Client: How can a nanobody grip a site that mixes aromatic and aliphatic side chains with charges of both signs? The target is a nuclear transport factor 2 family protein from Gammaproteobacteria.

Target sequence: MNDSKKLEHFLHVQVEHWNKGDKEGFLGCYRDIAENGLDIEYVGYPKADPWVTLNAMWDQEREKIRIDILAAIVSGNEAACHHRNNRTTGEPATHTIELYKFENGHLSARYFIGR

Starting nanobody: QVQLVESGGGLVQAGGSLKVSCAASGRSISLYNLAWFRQAPGKEREFVSGITRSGITYYADSVKGRFTISRDNTKNTVSLQMDSLKPEDTAVYYCAAKDEDSSTGFWIIPIDYWGQGTQVTVSS

Predicted structure:
Amino acid sequence: MNDSKKLEHFLHVQVEHWNKGDKEGFLGCYRDIAENGLDIEYVGYPKADPWVTLNAMWDQEREKIRIDILAAIVSGNEAACHHRNNRTTGEPATHTIELYKFENGHLSARYFIGR
Amino acid sequence: QVQLVESGGGLVQAGGSLKVSCAASGRSISLYNLAWFRQAPGKEREFVSGITRSGITYYADSVKGRFTISRDNTKNTVSLQMDSLKPEDTAVYYCAAKDEDSSTGFWIIPIDYWGQGTQVTVSS
């Protein structure tokens, strides 16, 4: 499976595991694609360890958020995604734009957070 | 709404221990996820440790096993016990709070409130 197909598969599978409530599946898809490294950046915010970030995201937000993928566009080894994060509490949904780059087993993700 | 003031920084020898504390005012810290960040000279601010409202703790790999975060809702404080200090731990340490009234998606680390920082210097 080439890098473009691996990236496209990852983009959908991570959200599938999130919505199912499958933490091991969610973390596992990151482990599987990011064999040679993982970087996660919240654009405009200080850095954190990516695995701390993923675990904290799950532990604190999974119960509150269901994700709709509104767009996912893959071009070569890069992708742009638009997620709508629906809140289970009835509050207005929030939106993120996520930019991914995948090369030689290294995954980099940059997240832009909507209000 | 919440104001954060750090204290307890200072100079310590490598291998030593130091505790930094953050006093909150204006609102109870029970409303917030809390964290410590640090910024070394010439580097970007980085996550050190966090503790959620429910008490779940997180640590950067570089400090895991050496640092312990704790919160005391009665005293309205969050603390970071730093043991086995190394020269690379030298930085300004910032207290941070995240309001959980609303979330902006996946992330729980985007910070709403910052303290002014306290200097920790570890000499070799």
């Amino acid at each position: 499976m080439n890098d473009s197909k691996k990236l496209e598969h990852f983009l959908h599978v991570q959200v599938e595991h999130w919505n199912k409530g499958d933490k091991e599946g969610f973390l596992g898809c990151y482990r599987d694609i990011a064999e040679n490294g993982l970087d996660i950046e919240y654009v405009g915010y200080p850095k954190a360890d990516p695995w701390v970030t993923l675990n904290a995201m799950w532990d604190q937000e999974r119960e509150k958020i269901r994700i709709d993928i509104l767009a996912a566009i893959v071009s070569g080894n890069e992708a742009a995604c638009h997620h709508r994060n629906n809140r289970t509490t009835g509050e207005p949904a929030t939106h993120t734009i996520e930019l991914y780059k995948f090369e030689n087993g290294h995954l980099s993700a940059r997240y832009f957070i909507g209000r | 709404q919440v104001q954060l003031v750090e204290s307890g920084g200072g100079l310590v020898q490598a291998g030593g221990s130091l505790k930094v504390s953050c006093a909150a005012s204006g609102r109870s810290i029970s409303l917030y996820n809390l964290a410590w960040f640090r910024q070394a000279p010439g580097k970007e601010r980085e996550f050190v440790s966090g503790i959620t409202r429910s008490g779940i703790t997180y640590y950067a790999d570089s400090v895991k096993g050496r640092f312990t975060i704790s919160r005391d809702n009665t005293k309205n404080t969050v603390s970071l016990q730093m043991d086995s200090l190394k020269p690379e731990d030298t930085a300004v340490y910032y207290c941070a709070a995240k309001d959980e009234d609303s979330s902006t998606g996946f992330w729980i680390i985007p910070i709403d409130y910052w303290g002014q920082g306290t200097q920790v210097t570890v000499s070799s």

Consultant: It has to cover nonpolar surface without stranding charged groups away from water or a partner. Every structure and outcome here is computed, and none is measured. Numbering is sequential along each chain, not an antibody scheme.

Client: The starting design is our reference, and it has no reliable placement on the target. What does the replacement W107I in its CDR3 do?

Consultant: It is predicted to impair binding. The variant cannot be placed reliably either, so contacts offer no explanation.

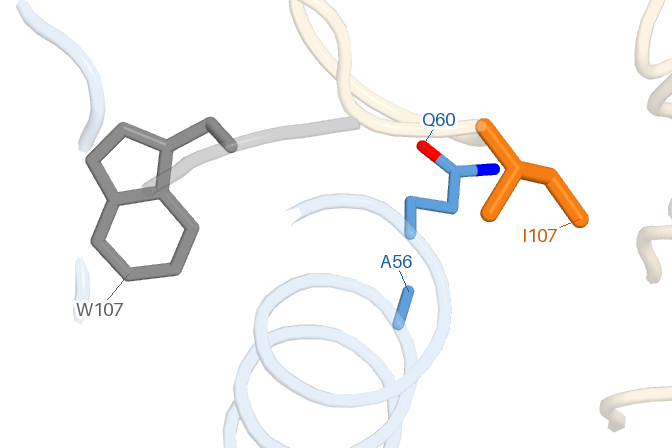
W107I near target A56 and Q60, with the old binder laid onto the new pose, the old side chain gray, the new one orange and target residues blue. Here and below, any dashes link polar atoms that lie close in one sampled model; the discussion ignores those that don't recur across predictions.

Client: What about N33W+T52P+E100R, one replacement in each CDR, with no established contacts beforehand?

Consultant: The calculation disfavors it. The binding mode stays uncertain, and no single replacement can be blamed.

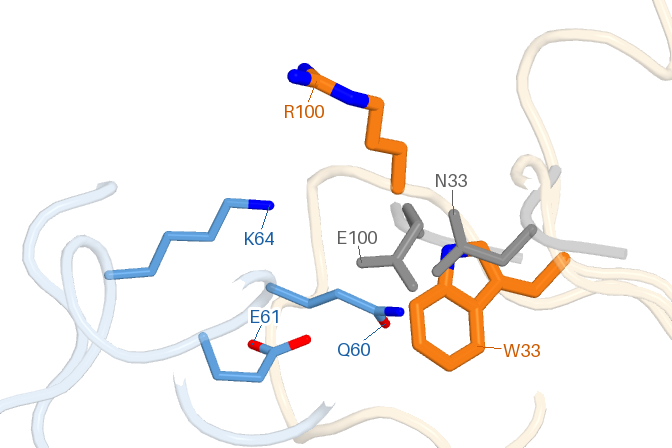
E100R and N33W with target Q60, E61 and K64.

Client: And I56L in CDR2, where the isoleucine has no known partner?

Consultant: Predicted affinity is about unchanged, so the reference stays. The leucine does rest against target D59, but to no evident benefit.

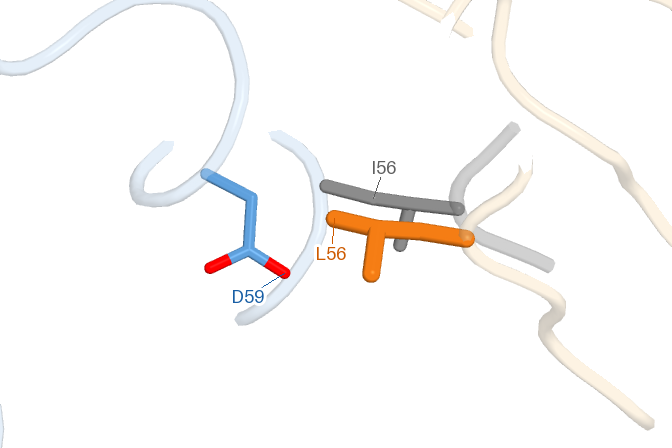
I56L with target D59.

Client: How does I56R+G105D+P110M fare? It spans CDR2 and CDR3, again with no dependable earlier contacts.

Consultant: It is predicted to bind far better and becomes the reference. Binder R56 forms a salt bridge with target D59, binder D105 forms another with target R115, and binder M110 lies against target Y42, Y45 and I113. Matched charges and nonpolar burial plausibly cooperate, though their shares cannot be separated.

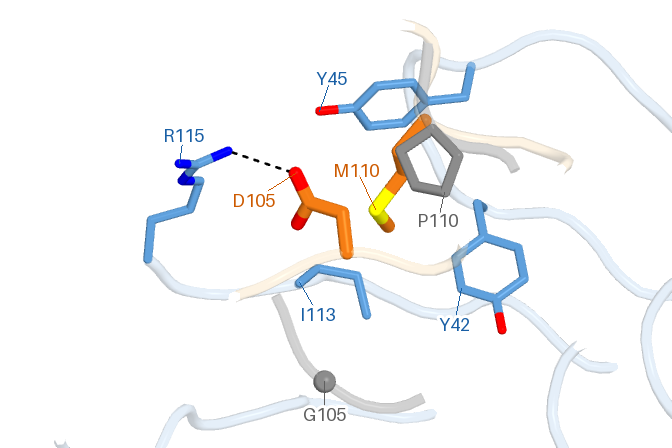
G105D and P110M with target Y42, Y45, I113 and R115, the old binder laid onto the new pose.

Client: In CDR3, T104 touches target T94 and makes a backbone hydrogen bond to target R87. What about T104S?

Consultant: Predicted affinity decreases sharply. Serine only grazes target E61, I65, R87 and T94, suggesting that it is too small to seat this part of the loop.

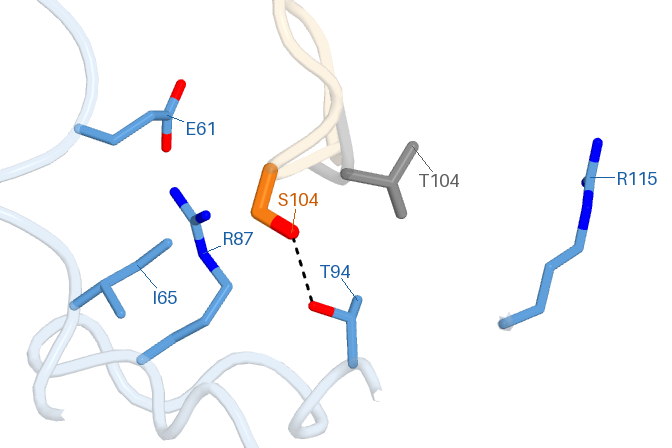
T104S with target E61, I65, R87, T94 and R115.

Client: Binder W107 now lies against target Q60. What happens with W107S?

Consultant: That is expected to hurt badly, and the nanobody loses its well-defined placement. Since isoleucine is also disfavored here, the large ring may support the loop's binding shape.

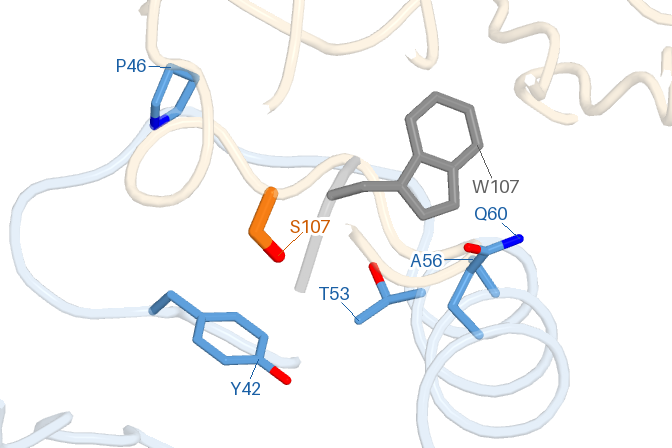
W107S laid onto the earlier design's pose, with target Y42, P46, T53, A56 and Q60.

Client: And I109V, at a CDR3 residue that contacts target Y42 and Y45?

Consultant: Predicted affinity increases greatly, and this variant is the new reference. Valine keeps both tyrosine contacts, so the partners alone don't explain the gain. Having one carbon fewer may ease a tight fit.

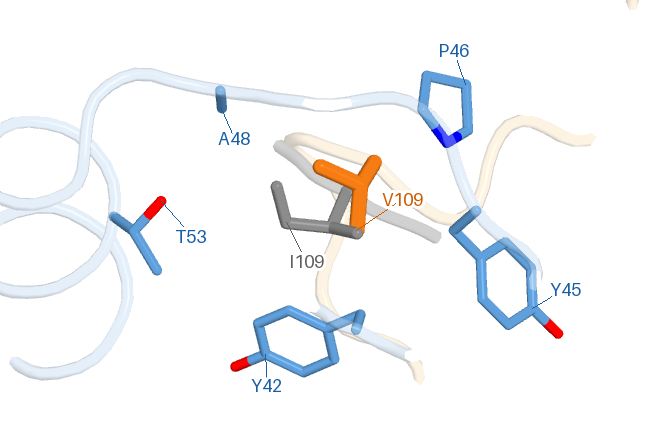
I109V with target Y42, Y45, P46, A48 and T53.

Client: In this reference, binder T104 rests against target R87 and T94. What does T104N do?

Consultant: The calculation has no real preference, so threonine stays. Asparagine hydrogen-bonds to target R87 and still reaches T94, while binder W107 loses its packing against target Q60. The gain and loss may cancel.

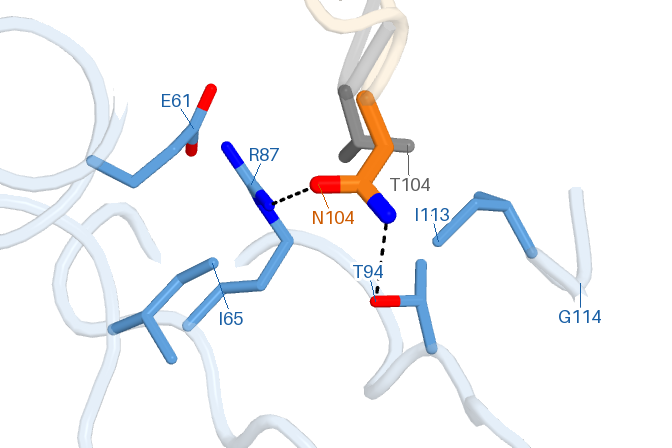
T104N with target E61, I65, R87, T94, I113 and G114.

Client: Consider S102Y+F106N+V109M in CDR3. Binder S102 just brushes target E91, F106 sits against target Y42, T53, A56 and M57, and V109 meets the two tyrosines.

Consultant: This variant is predicted to bind far worse, and its position on the target becomes uncertain. Swapping a well-surrounded phenyl ring for a polar amide is a plausible cause, but the other replacements could contribute.

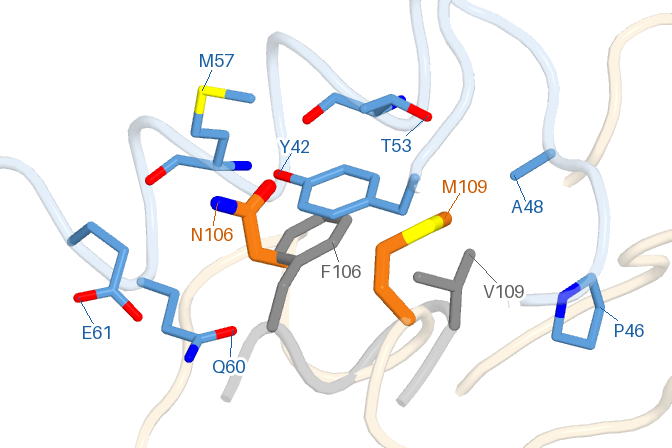
F106N and V109M laid onto the earlier design's pose, with target Y42, P46, A48, T53, M57, Q60 and E61.

Client: Binder D105 pairs with target R115 and has a backbone hydrogen bond to target Q60. How about D105F?

Consultant: It is expected to hurt. The ring finds target I65, N85 and I113, but both polar links go. Binder T104 also leaves target T94, and binder W107 loses its backbone bond to Q60. The new packing apparently cannot repay those losses.

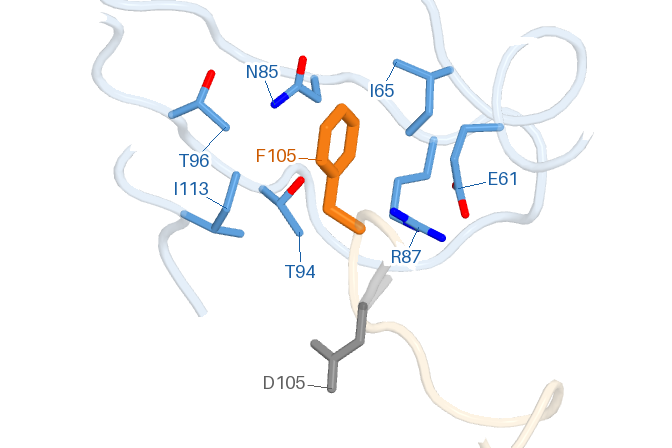
D105F with target E61, I65, N85, R87, T94, T96 and I113.

Client: What does V109M do alone, given the valine's contacts with target Y42 and Y45?

Consultant: The calculation strongly disfavors it. Methionine meets target A48 instead, binder F106 trades target T53 for E61, and framework R45 loses its backbone bond to target K47. A longer chain probably doesn't fit, which agrees with valine's advantage over isoleucine.

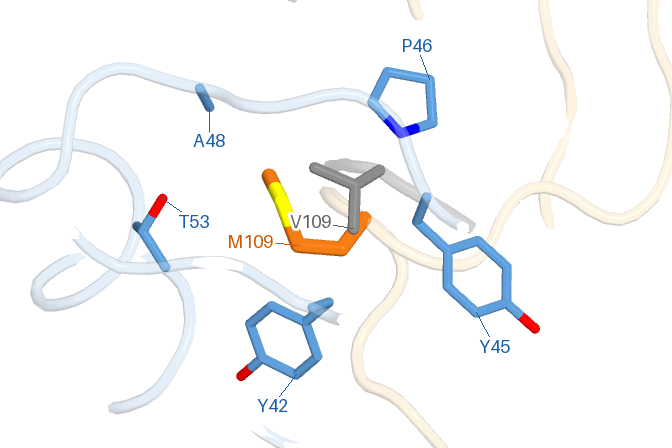
V109M with target Y42, Y45, P46, A48 and T53.

Client: Next door, binder M110 covers target Y42, Y45 and I113. And M110F?

Consultant: Predicted affinity decreases steeply. The ring touches target Y45, I113 and R115 but misses Y42, and the bond between binder R45 and target K47 is lost. A rigid ring may be unable to follow methionine's path.

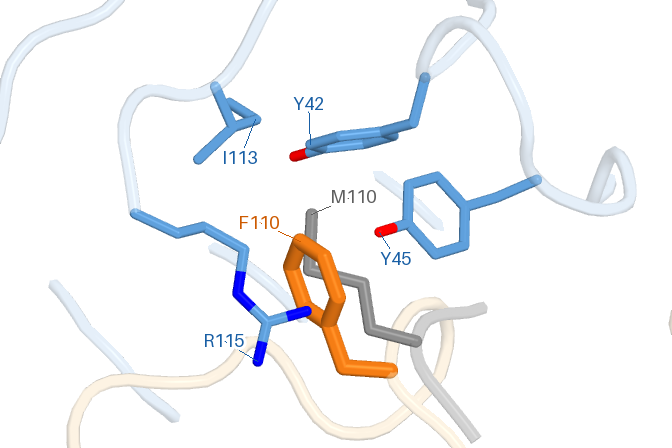
M110F with target Y42, Y45, I113 and R115.

Client: Binder R56 lies against target D59 and pairs with its charge, but is also near the positive target K23. What about R56Y?

Consultant: It is predicted to impair binding severely, leaving no trustworthy binding mode. Losing the salt bridge probably matters, and the ring may also be hard to accommodate.

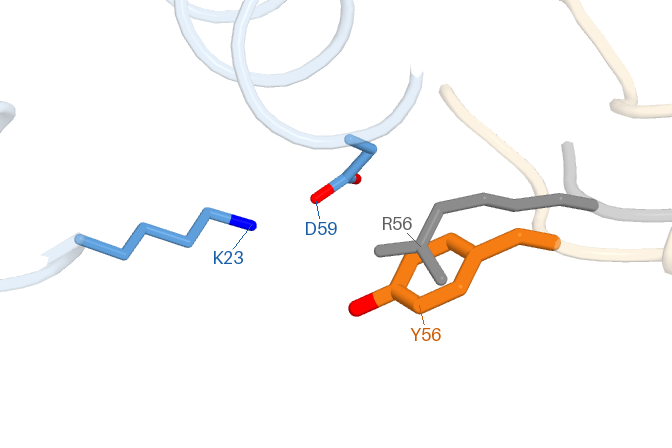
R56Y with target K23 and D59.

Client: And R56S, putting a small side chain beside those same charges?

Consultant: That variant is predicted to bind worse. Serine makes no lasting target contact, although framework D61 now touches target D49. Pairing with D59 seems worth more than relieving repulsion from K23.

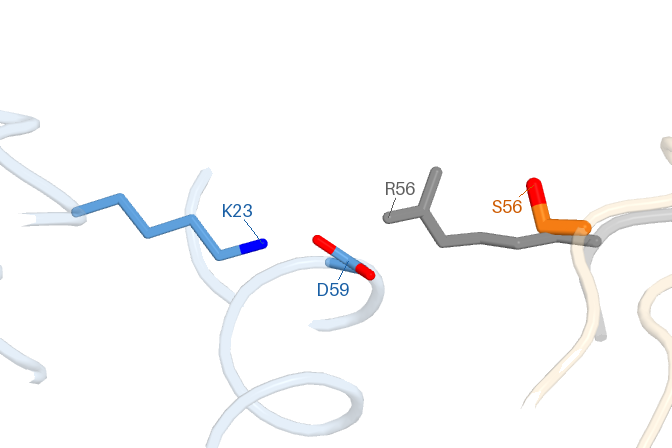
R56S with target K23 and D59.

Client: What if M110L replaces the methionine on target Y42, Y45 and I113?

Consultant: It is expected to hurt greatly, even though leucine keeps all three partners. Elsewhere, binder N33 and T52 gain contacts with target Q60, and binder D105 pairs with target R87. However, binder R45, T104 and D105 lose their respective links to target K47, T94 and Q60. Leucine's branching may shift how the whole nanobody sits.

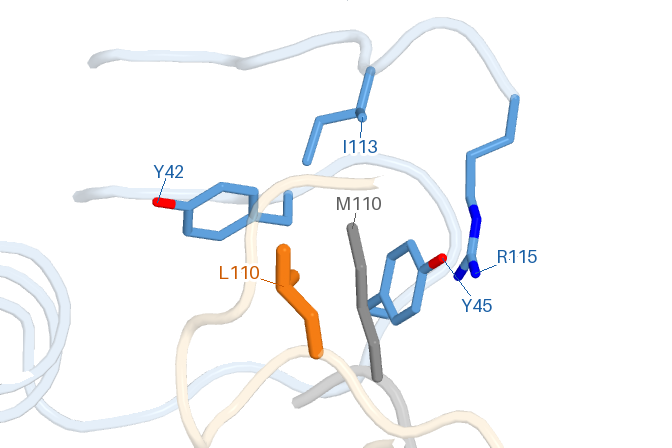
M110L with target Y42, Y45, I113 and R115.

Client: In CDR3, I108 touches target A56. How does I108L fare?

Consultant: It is predicted to improve binding and is carried into the reference. Leucine touches the same alanine, so the contacts leave the gain unexplained. Moving the branch away from the backbone may suit the fit against the target helix.

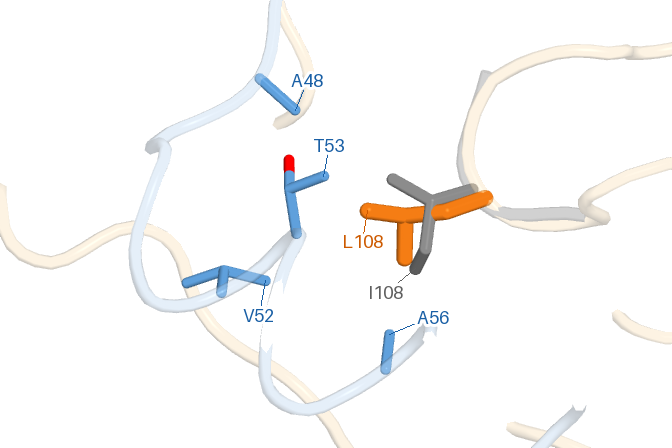
I108L with target A48, V52, T53 and A56.

Client: And R53S+T104S+M110A? R53 in CDR2 has no persistent partner, binder T104 touches target T94, and binder M110 still covers target Y42, Y45 and I113.

Consultant: The combination is heavily disfavored by the calculation. Binder S53 also lacks a partner, S104 only skims target R87 and T94, and A110 scarcely reaches target Y45. Lost packing is the likely cause, consistent with T104S alone, but the individual costs here are unknown.

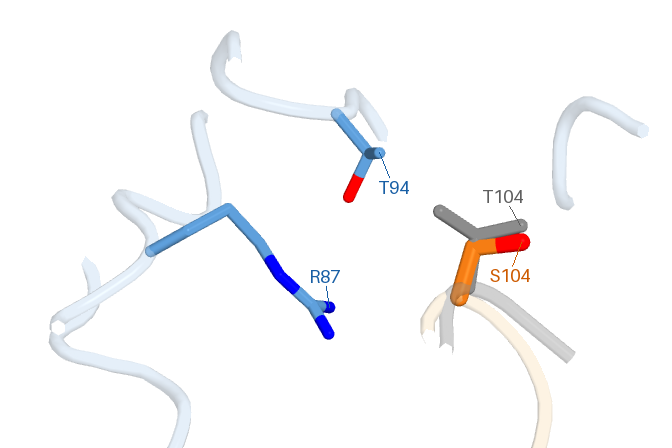
T104S with target R87 and T94.

Client: Which design comes out best overall?

Consultant: The one carrying I56R+G105D+I108L+I109V+P110M. It is predicted to bind far better than the start, with a confidently modelled interface.

Its sequence: QVQLVESGGGLVQAGGSLKVSCAASGRSISLYNLAWFRQAPGKEREFVSGITRSGRTYYADSVKGRFTISRDNTKNTVSLQMDSLKPEDTAVYYCAAKDEDSSTDFWLVMIDYWGQGTQVTVSS

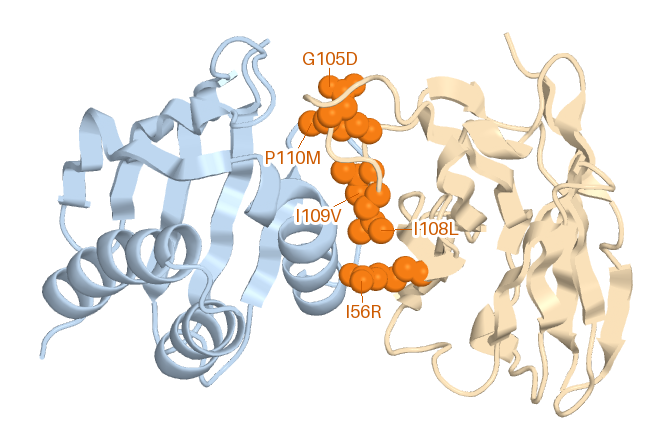
The whole final complex, with the target pale blue, the binder pale orange and side chains that differ from the start as orange spheres.

Client: So what does this target want from a binder?

Consultant: The predictions favor a closely fitted nonpolar CDR3. Binder F106, V109 and M110 gather around target Y42, the latter two also covering Y45, while binder L108 meets target A56 and W107 meets Q60. That means aromatic rings at 106 and 107, leucine at 108, compact valine at 109 and flexible, unbranched methionine at 110, though F106 is never varied alone.

Around that core, they favor complementary charges: arginine at binder 56 for target D59, and aspartate at binder 105 for target R115. Binder 104 takes threonine or asparagine, both of which reach target T94. Binder Y58, S103 and framework F37, R45, F47 and W114 add modelled contacts whose importance is untested.

The predictions argue against removing either salt bridge, shrinking 104 or 107 to serine, lengthening 109, or putting leucine or phenylalanine at 110. At this site, nonpolar side chains of similar size are not interchangeable.